Biochemist: How does a nanobody grip a site where nonpolar helix and loop side chains mingle with polar groups and a strand's backbone? Our target is an NAD(P)-binding domain-containing protein from leotiomyceta.

Target: MSNHVAFFGATGGVTNAILVHTLLAGMHATALVRTPSKLRKQLESQGLDSALLDSNLTMIEGNALDVASVKKTLLAHAQGSLPQYIVTGLGGSPALTFNWRHPGHIATLDNPTICETAARTLVTGLREIYAEQPALKAHKPLLTFISTTGVSRGPEDVPLAMRFLYHQSLAVPHKDKKAMENVYRGEMEKGQQESVFRNIVGIRPTLLAGTVSYTDAAGLEGVKVGTESKPALGYSIKRADVGHWVFENVISDKGKGKWEGEMVSLTS

Starting nanobody: EVQLQASGGGLVQAGGSLRLSCAASRSTSRIVIMGWYRQAPGKQRELVASISLGGLTLYPDSVKGRFAISRDNAENTVYLQMNSLKPEDTAVYYCNTIGIDDSLFWGQGTQVTVSS

In silico complex, binder last:
């Protein structure tokens, strides 16, 4: 039986690249999206065959802040089982709203807690699923979440030259990412028996370069990998390289669980 | 995707001035940091100046007091006023943007050459 993966934030560049690799590997994917036609066009523009999308991609129209939509996505597989993997890469979009009424040193978002709220919604959704169908606890999903540098509990992972400006200018979105991380890490801190996940992997890329296309990659040979205790230091990494790395090392099991439980730093 | 067009480079005598400009195309990401970097032959690209959306600036000691970065938020354009130029300022100058979603885009370089 082929593995299946649930996606939240699938139109985001890193998450989209993971989805593309998942589909090309012949795995089944279920994506919660606001606009299914937008995701389909995005995948087709990257060269994915319509027949592949029809056979391997299930799209659920809805909002990742809505528990019912999240539960529907997690239970969408025909056999009623949970996905083996969950990938989430949500973030606030300044194109939707941007508040310039405070001419200070930082930008603001319309929903400055969207990542944290979506994380709590996902945890709540899984907890409700387990209460309704306790047998599903036997096969809890692995969560992979897309975060960023600058939110570490450990050593500083932002290069010295940019620390002040980076932390001040990106404080609002990074505070939300840190709160999101705390929700997911808090689940594992309860113990694996109590957690809604079998394990988690956090992905902390540096500044995201390149286009949204999975083909716009520099190659895995140039990717530097670190941990929270010993982060990889660098300036930027292409979105496609992050997505490819995550697929190869977390989803396709070539890492054989090596990165489970880790906050993985990625740069180039 | 943000496209960046840089201009204003050229040849200038030591002690002279140049003004670089770089316009960013409209994008779905809000631009929070704009900056100038330079790369001399055989050297790594280095920060020259950065400016936040609110006007906070950052300069390395090598250019502090001589270079001034500014931005026009309505036009998504960043400027670099370079005064008291030295031959060591000779390099290809690149502009970039950092978006609120951690996106990074680079412009094409523009050559600055300072003759003694």
């Amino acid at each position: 039986m082929s593995n299946h993966v649930a996606f939240f934030g699938a139109t985001g560049g890193v998450t989209n690249a993971i989805l593309v690799h998942t589909l090309l590997a012949g795995m089944h994917a279920t994506a919660l999206v606001r606009t299914p036609s937008k995701l389909r066009k995005q995948l087709e523009s990257q060269g994915l065959d319509s027949a592949l999308l029809d056979s391997n991609l299930t799209m659920i129209e809805g909002n990742a802040l809505d528990v019912a939509s999240v539960k529907k996505t997690l239970l969408a597989h025909a056999q009623g089982s949970l996905p083996q993997y969950i990938v989430t890469g949500l973030g606030g979009s300044p194109a939707l709203t941007f508040n310039w009424r405070h001419p200070g040193h930082i930008a603001t978002l319309d929903n400055p807690t969207i990542c944290e709220t979506a994380a709590r919604t996902l945890v709540t959704g899984l907890r409700e699923i387990y209460a309704e169908q306790p047998a599903l606890k036997a096969h809890k999903p692995l969560l992979t979440f897309i975060s960023t540098t600058g939110v570490s509990r450990g050593p500083e992972d932002v290069p010295l030259a940019m620390r002040f400006l980076y932390h001040q200018s990106l404080a609002v979105p990074h505070k939300d990412k840190k709160a999101m991380e705390n929700v997911y890490r808090g689940e594992m801190e309860k113990g694996q028996q109590e957690s809604v996940f079998r394990n988690i992997v956090g992905i902390r890329p540096t500044l995201l370069a390149g286009t949204v296309s999975y083909t716009d990659a520099a190659g895995l040979e140039g990717v530097k990998v670190g941990t929270e205790s010993k982060p990889a230091l660098g300036y930027s990494i292409k979105r496609a390289d992050v997505g490819h790395w995550v697929f190869e090392n977390v989803i396709s099991d070539k890492g054989k669980g090596k990165w489970e439980g880790e906050m993985v730093s990625l740069t180039s | 995707e943000v496209q960046l067009q840089a201009s204003g480079g050229g040849l200038v005598q030591a002690g002279g001035s140049l003004r670089l400009s770089c316009a960013a195309s409209r994008s779905t990401s809000r631009i929070v940091i704009m900056g100038w970097y330079r790369q001399a032959p055989g050297k790594q690209r280095e920060l020259v100046a950065s400016i936040s959306l609110g006007g906070l600036t950052l300069y390395p000691d090598s250019v502090k007091g001589r270079f001034a970065i500014s931005r026009d938020n309505a036009e998504n354009t960043v400027y670099l006023q370079m005064n008291s130029l030295k031959p060591e300022d000779t390099a290809v100058y690149y502009c970039n943007t950092i978006g609120i979603d951690d996106s990074l885009f680079w412009g094409q370089g523009t050559q600055v050459t300072v003759s003694s």

Structural biologist: Every structure and outcome here reflects a model's prediction, with nothing measured in a lab. Numbering runs sequentially along each chain, without an antibody scheme.

Biochemist: What happens with the binder's glycine 54 to lysine and aspartate 102 to leucine?

Structural biologist: Gly54, in CDR2, grazes target Gly104 and His105. Asp102, in CDR3, hydrogen-bonds to target Thr148 and His174 and pairs backbones with Leu208. The modelled interface improves, making this the current lead. Leu102 keeps the backbone bond and meets target Thr148, Leu170 and Pro173, while Lys54 finds no steady partner. Nonpolar packing may outweigh the lost hydrogen bonds, though neither substitution is isolated.

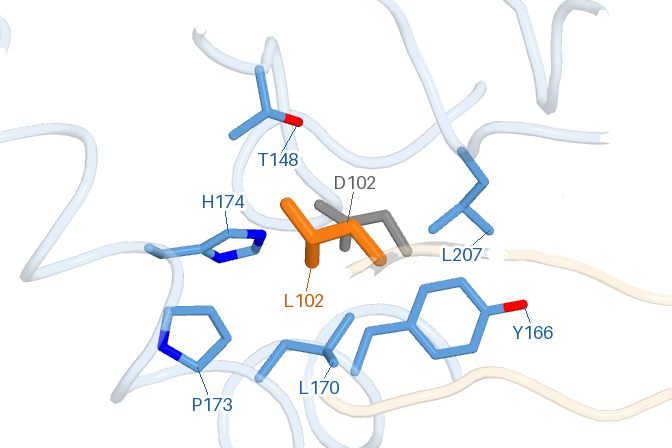
Aspartate 102 to leucine near target Thr148, Leu170, Pro173 and His174, with the old side chain gray, the new orange and target residues blue. The close-ups each come from a single predicted structure, whose polar contacts are dashed; the text goes by what most predictions agree on, which may be fewer bonds.

Biochemist: And leucine 104 to isoleucine?

Structural biologist: This CDR3 leucine touches target Tyr235 and pairs backbones with Leu208. The substitution is expected to enhance affinity and joins the current lead. Ile104 keeps that pairing and contacts target Leu207, Ala209 and Ser236; binder Trp106 gains a hydrogen bond to Ser236, while binder Tyr37 loses one to Tyr235. Isoleucine's preference for extended backbones plausibly suits this strand.

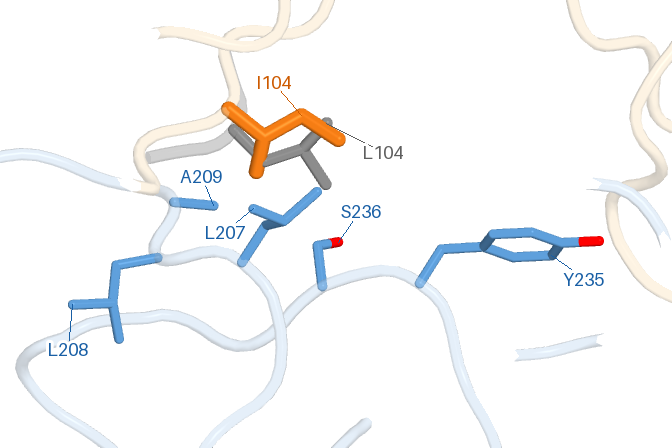
Leucine 104 to isoleucine beside target Leu207, Ala209, Tyr235 and Ser236.

Biochemist: What about lysine 54 to glycine with leucine 102 to phenylalanine?

Structural biologist: In the current lead, Lys54 touches target Ile106, and Leu102 meets Thr148, Leu170 and Pro173. The pair is predicted to be deleterious. Gly54 has no stable contact. Phe102 additionally reaches target His174 and Lys177, but binder Trp106 loses its hydrogen bond. The ring may displace its neighbours, or the lysine may be missed.

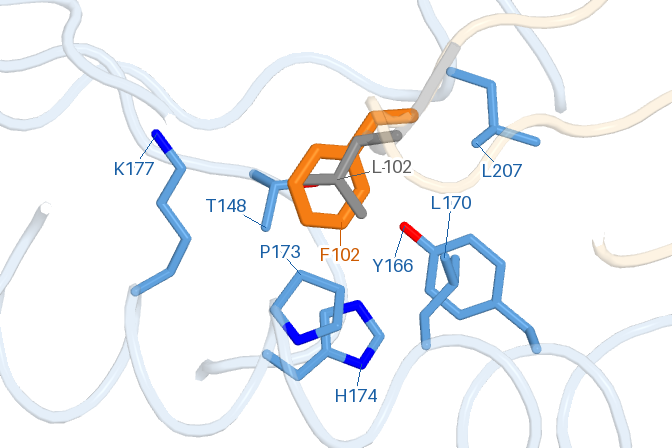
Leucine 102 to phenylalanine among target Thr148, Leu170, Pro173, His174 and Lys177.

Biochemist: How does isoleucine 98 to leucine fare?

Structural biologist: Ile98, in CDR3, rests against target Leu170 and Leu207. The design is expected to be a much weaker binder, and the model cannot place it reliably. Since the residues are isomers, shape probably matters here.

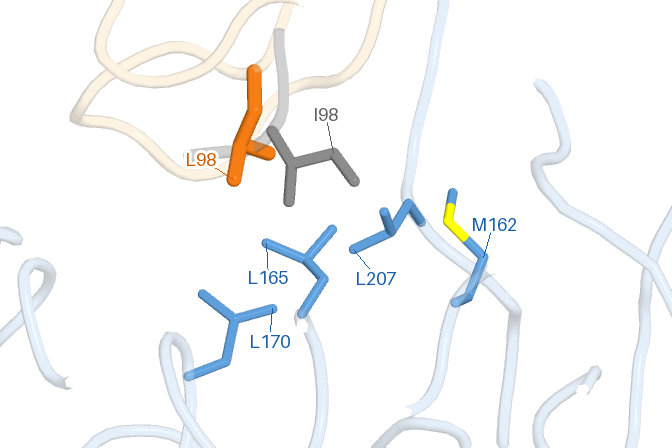
Isoleucine 98 to leucine near target Leu170 and Leu207.

Biochemist: Take isoleucine 51 to valine, leucine 53 to phenylalanine and leucine 58 to lysine.

Structural biologist: Within CDR2, Ile51 brushes target Leu165, Leu53 contacts Ile106, and Leu58 covers Met162 and Leu165. The modelled interface deteriorates sharply. The pose shifts, Val51 and Phe53 lack steady partners, and Lys58 only skims target Leu160, Ala161 and Phe164. A charge may suit this greasy patch poorly, but any of the three could be responsible.

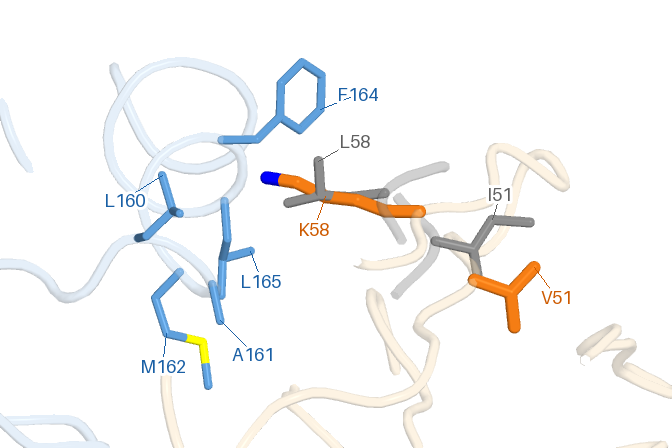
Leucine 58 to lysine and isoleucine 51 to valine by target Ala161, Met162, Phe164 and Leu165.

Biochemist: And serine 29 to tyrosine, serine 50 to proline and leucine 56 to isoleucine?

Structural biologist: All make only glancing contacts: CDR1's Ser29 with target Ala95 and Ala107, CDR2's Ser50 with Leu165, and Leu56 with Phe164, Leu165 and Gln168. Together they are predicted to be highly advantageous, and all enter the current lead. Pro50 settles against target Met162 and Leu165, which binder Leu58 releases, and binder Ile33 and Ile98 both gain target Tyr166. Tyr29 has no consistent partner and Ile56 stays peripheral. Proline's nonpolar ring may seat the helix better, though the credit cannot be divided.

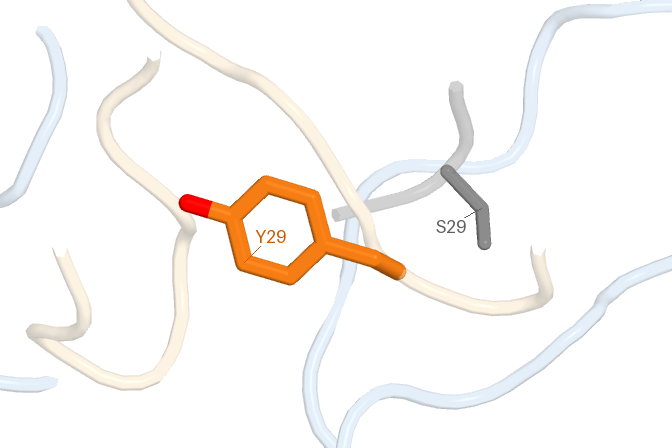
Serine 29 to tyrosine, with the old binder laid onto the new pose and no target residue close enough to draw.

Biochemist: What of proline 50 to isoleucine, glycine 99 to asparagine and isoleucine 100 to phenylalanine?

Structural biologist: Pro50 touches target Met162 and Leu165. In CDR3, Gly99 grazes target Leu170, and Ile100 nestles among Pro94, Thr108, Leu109 and Pro173. The combination is expected to reduce affinity greatly. Ile50 and Asn99 keep the same partners, but Phe100 trades Pro94 and Thr108 for Val172. Binder Arg30 and Asp101 also lose target Pro94, so the ring may pry that loop away.

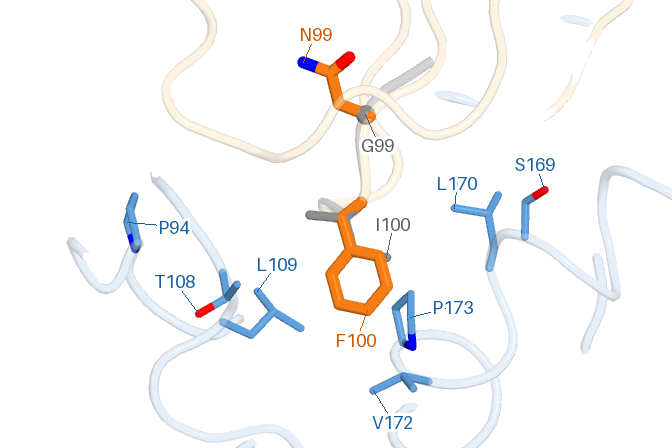
Isoleucine 100 to phenylalanine and glycine 99 to asparagine near target Pro94, Leu109, Val172 and Pro173.

Biochemist: Consider isoleucine 51 to proline, isoleucine 56 to methionine and leucine 102 to isoleucine.

Structural biologist: Both isoleucines brush target Leu165, with Ile56 also near Gln168; Leu102 contacts target Thr148, Leu170, Pro173, Lys177 and Leu207. This set is predicted to be severely damaging, leaving no dependable binding arrangement. Proline might disrupt its strand, or branching at 102 might fit badly.

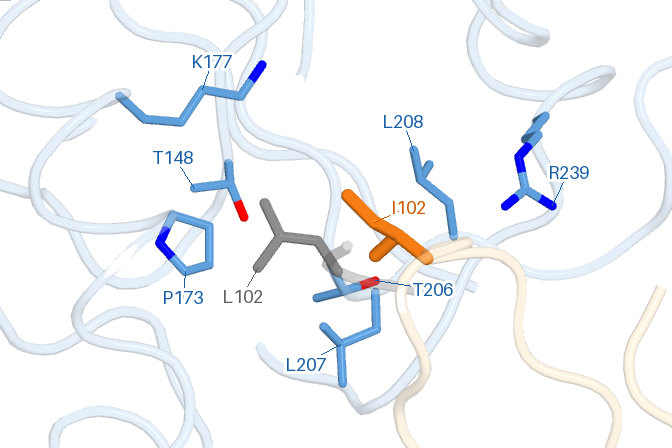
Leucine 102 to isoleucine, laid onto the earlier pose, near target Thr148, Pro173, Lys177 and Leu207.

Biochemist: And isoleucine 98 to methionine?

Structural biologist: Ile98 now bridges target Tyr166, Leu170 and Leu207. A far weaker binder is expected, and its placement is uncertain. Like leucine, methionine lacks a branch next to the backbone, which this position seems to need.

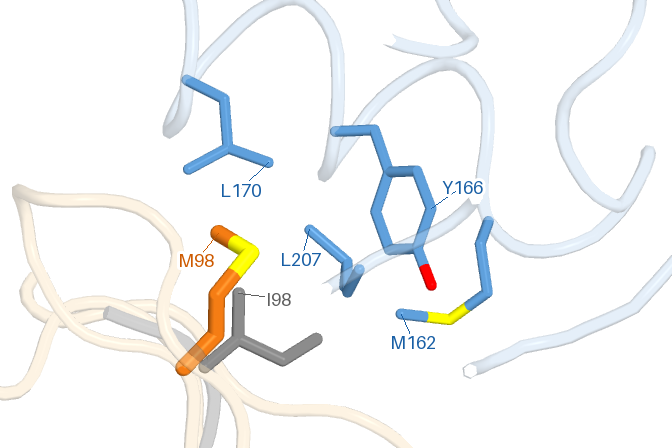
Isoleucine 98 to methionine, laid onto the earlier pose, beside target Tyr166, Leu170 and Leu207.

Biochemist: What does isoleucine 33 to leucine do?

Structural biologist: Ile33, in CDR1, lies against target Leu165, Tyr166 and Ser169. The modelled interface deteriorates markedly. Leu33 keeps the other two but loses Tyr166, as does binder Ile98, and binder Pro50 loses target Met162. Moving the branch apparently loosens the whole cluster.

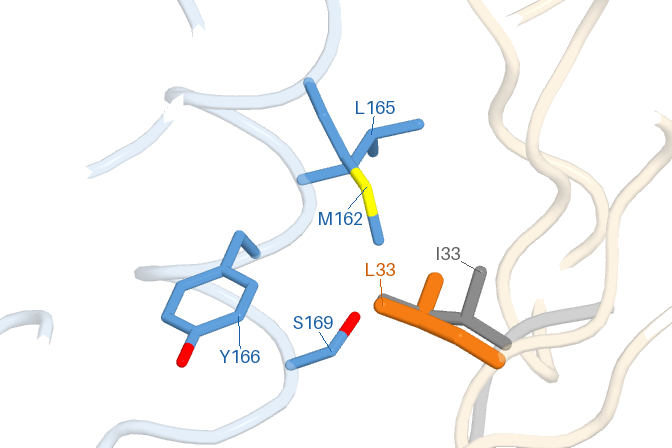
Isoleucine 33 to leucine against target Leu165, Tyr166 and Ser169.

Biochemist: How about proline 50 to phenylalanine with glycine 99 to tryptophan?

Structural biologist: Pro50 contacts target Met162 and Leu165, while Gly99 skims Leu170. The pair is predicted to be strongly deleterious. Phe50 retains both partners, Trp99 reaches target Pro94, and binder Leu102 loses target Lys177. The contacts explain little, though both designs enlarging these two positions suffer, suggesting crowding.

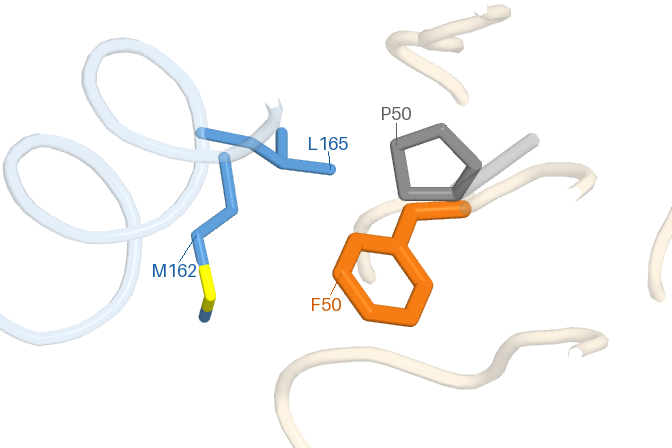
Proline 50 to phenylalanine beside target Met162 and Leu165.

Biochemist: And isoleucine 56 to valine?

Structural biologist: Ile56 lightly touches target Leu165 and Gln168. The substitution is predicted to be neutral, so the current lead keeps isoleucine. Val56 still grazes Leu165, and binder Arg30 loses target Pro94. The missing carbon probably contributes little at this rim.

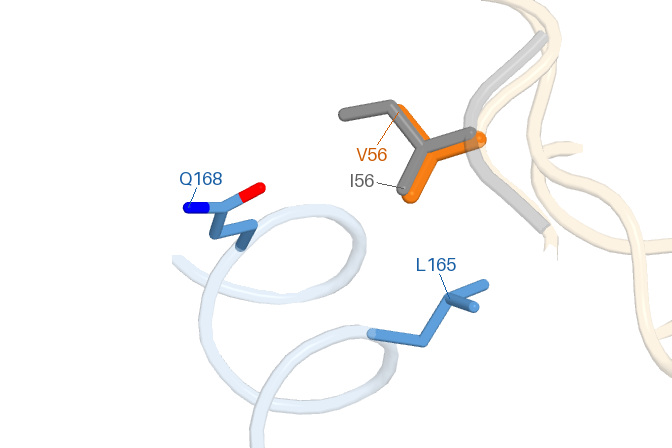
Isoleucine 56 to valine near target Leu165 and Gln168.

Biochemist: What comes of arginine 30 to isoleucine with isoleucine 100 to alanine?

Structural biologist: Both touch target Pro94, Arg30 from CDR1; Ile100 also meets Thr108, Leu109 and Pro173. The pair is expected to reduce affinity. Ile30 holds no lasting contact, and Ala100 merely brushes target Leu170 and Pro173, probably leaving a nonpolar hollow underfilled.

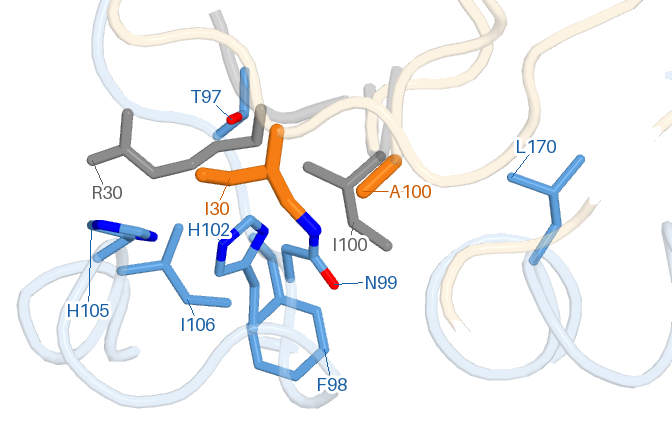
Isoleucine 100 to alanine and arginine 30 to isoleucine, with target Phe98, Ile106 and Leu170 among the residues drawn.

Biochemist: Take arginine 30 to methionine, valine 32 to isoleucine and serine 103 to arginine.

Structural biologist: Arg30 contacts target Pro94, CDR1's Val32 meets Ser169, and CDR3's Ser103 grazes Leu207, Leu208 and Arg239. These are predicted to be very damaging, with no trustworthy pose emerging. Repulsion between binder Arg103 and target Arg239 is one possible cause.

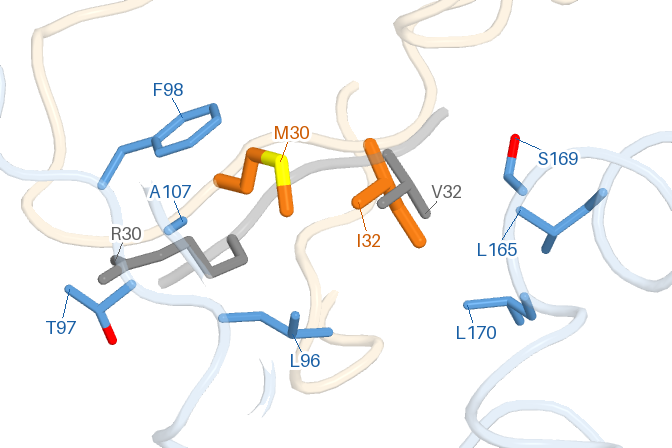
Arginine 30 to methionine and valine 32 to isoleucine, with target Ala107, Ser169 and Leu170.

Biochemist: And isoleucine 56 to arginine with serine 103 to alanine?

Structural biologist: Ile56 skims target Leu165 and Gln168, and Ser103 lies near Leu207, Leu208 and Arg239. The design is expected to be a much weaker binder, and the model settles on no convincing complex. Such light contacts hardly explain this; either the added charge or the lost hydroxyl could matter.

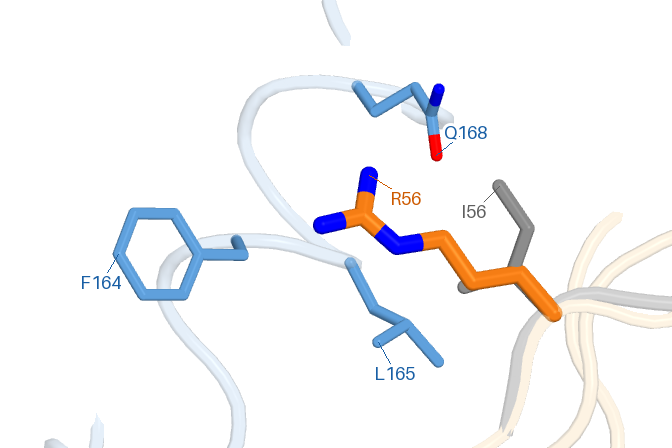
Isoleucine 56 to arginine, laid onto the earlier pose, near target Phe164, Leu165 and Gln168.

Biochemist: Which design is best overall?

Structural biologist: The one carrying Tyr29, Pro50, Lys54, Ile56, Leu102 and Ile104. Its modelled interface is confident and greatly improved over the start.

Final nanobody: EVQLQASGGGLVQAGGSLRLSCAASRSTYRIVIMGWYRQAPGKQRELVAPISLKGITLYPDSVKGRFAISRDNAENTVYLQMNSLKPEDTAVYYCNTIGIDLSIFWGQGTQVTVSS

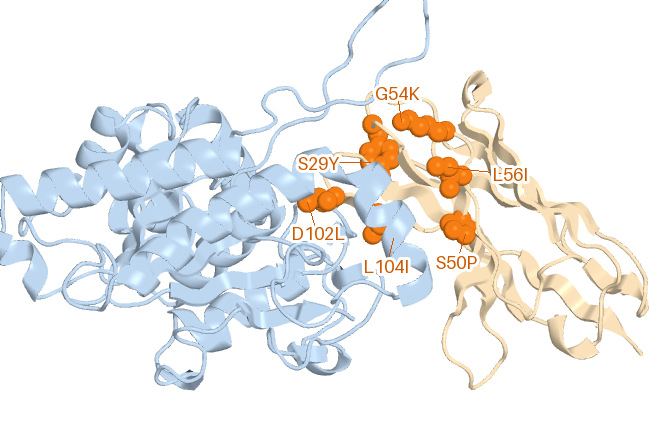
The final complex, target pale blue and binder pale orange, with side chains differing from the start as orange spheres.

Biochemist: So what does this target want?

Structural biologist: The predictions favor closely fitted aliphatic side chains alongside backbone pairing. Binder Leu102 and Ile104 pair with target Leu208 while covering nearby nonpolar surface, and binder Trp106 hydrogen-bonds to target Ser236. Binder positions 33 and 98 want isoleucine around target Tyr166, where even leucine is disfavored. With less certainty, because these substitutions come in groups, the predictions favor compact proline at 50 against target Met162 and Leu165, and mid-sized isoleucine at 100 between target Pro94 and Pro173. Position 56 accepts isoleucine or valine. They caution against combinations that put aromatic bulk at 50, 99, 100 or 102, or positive charge at 56, 58 or 103.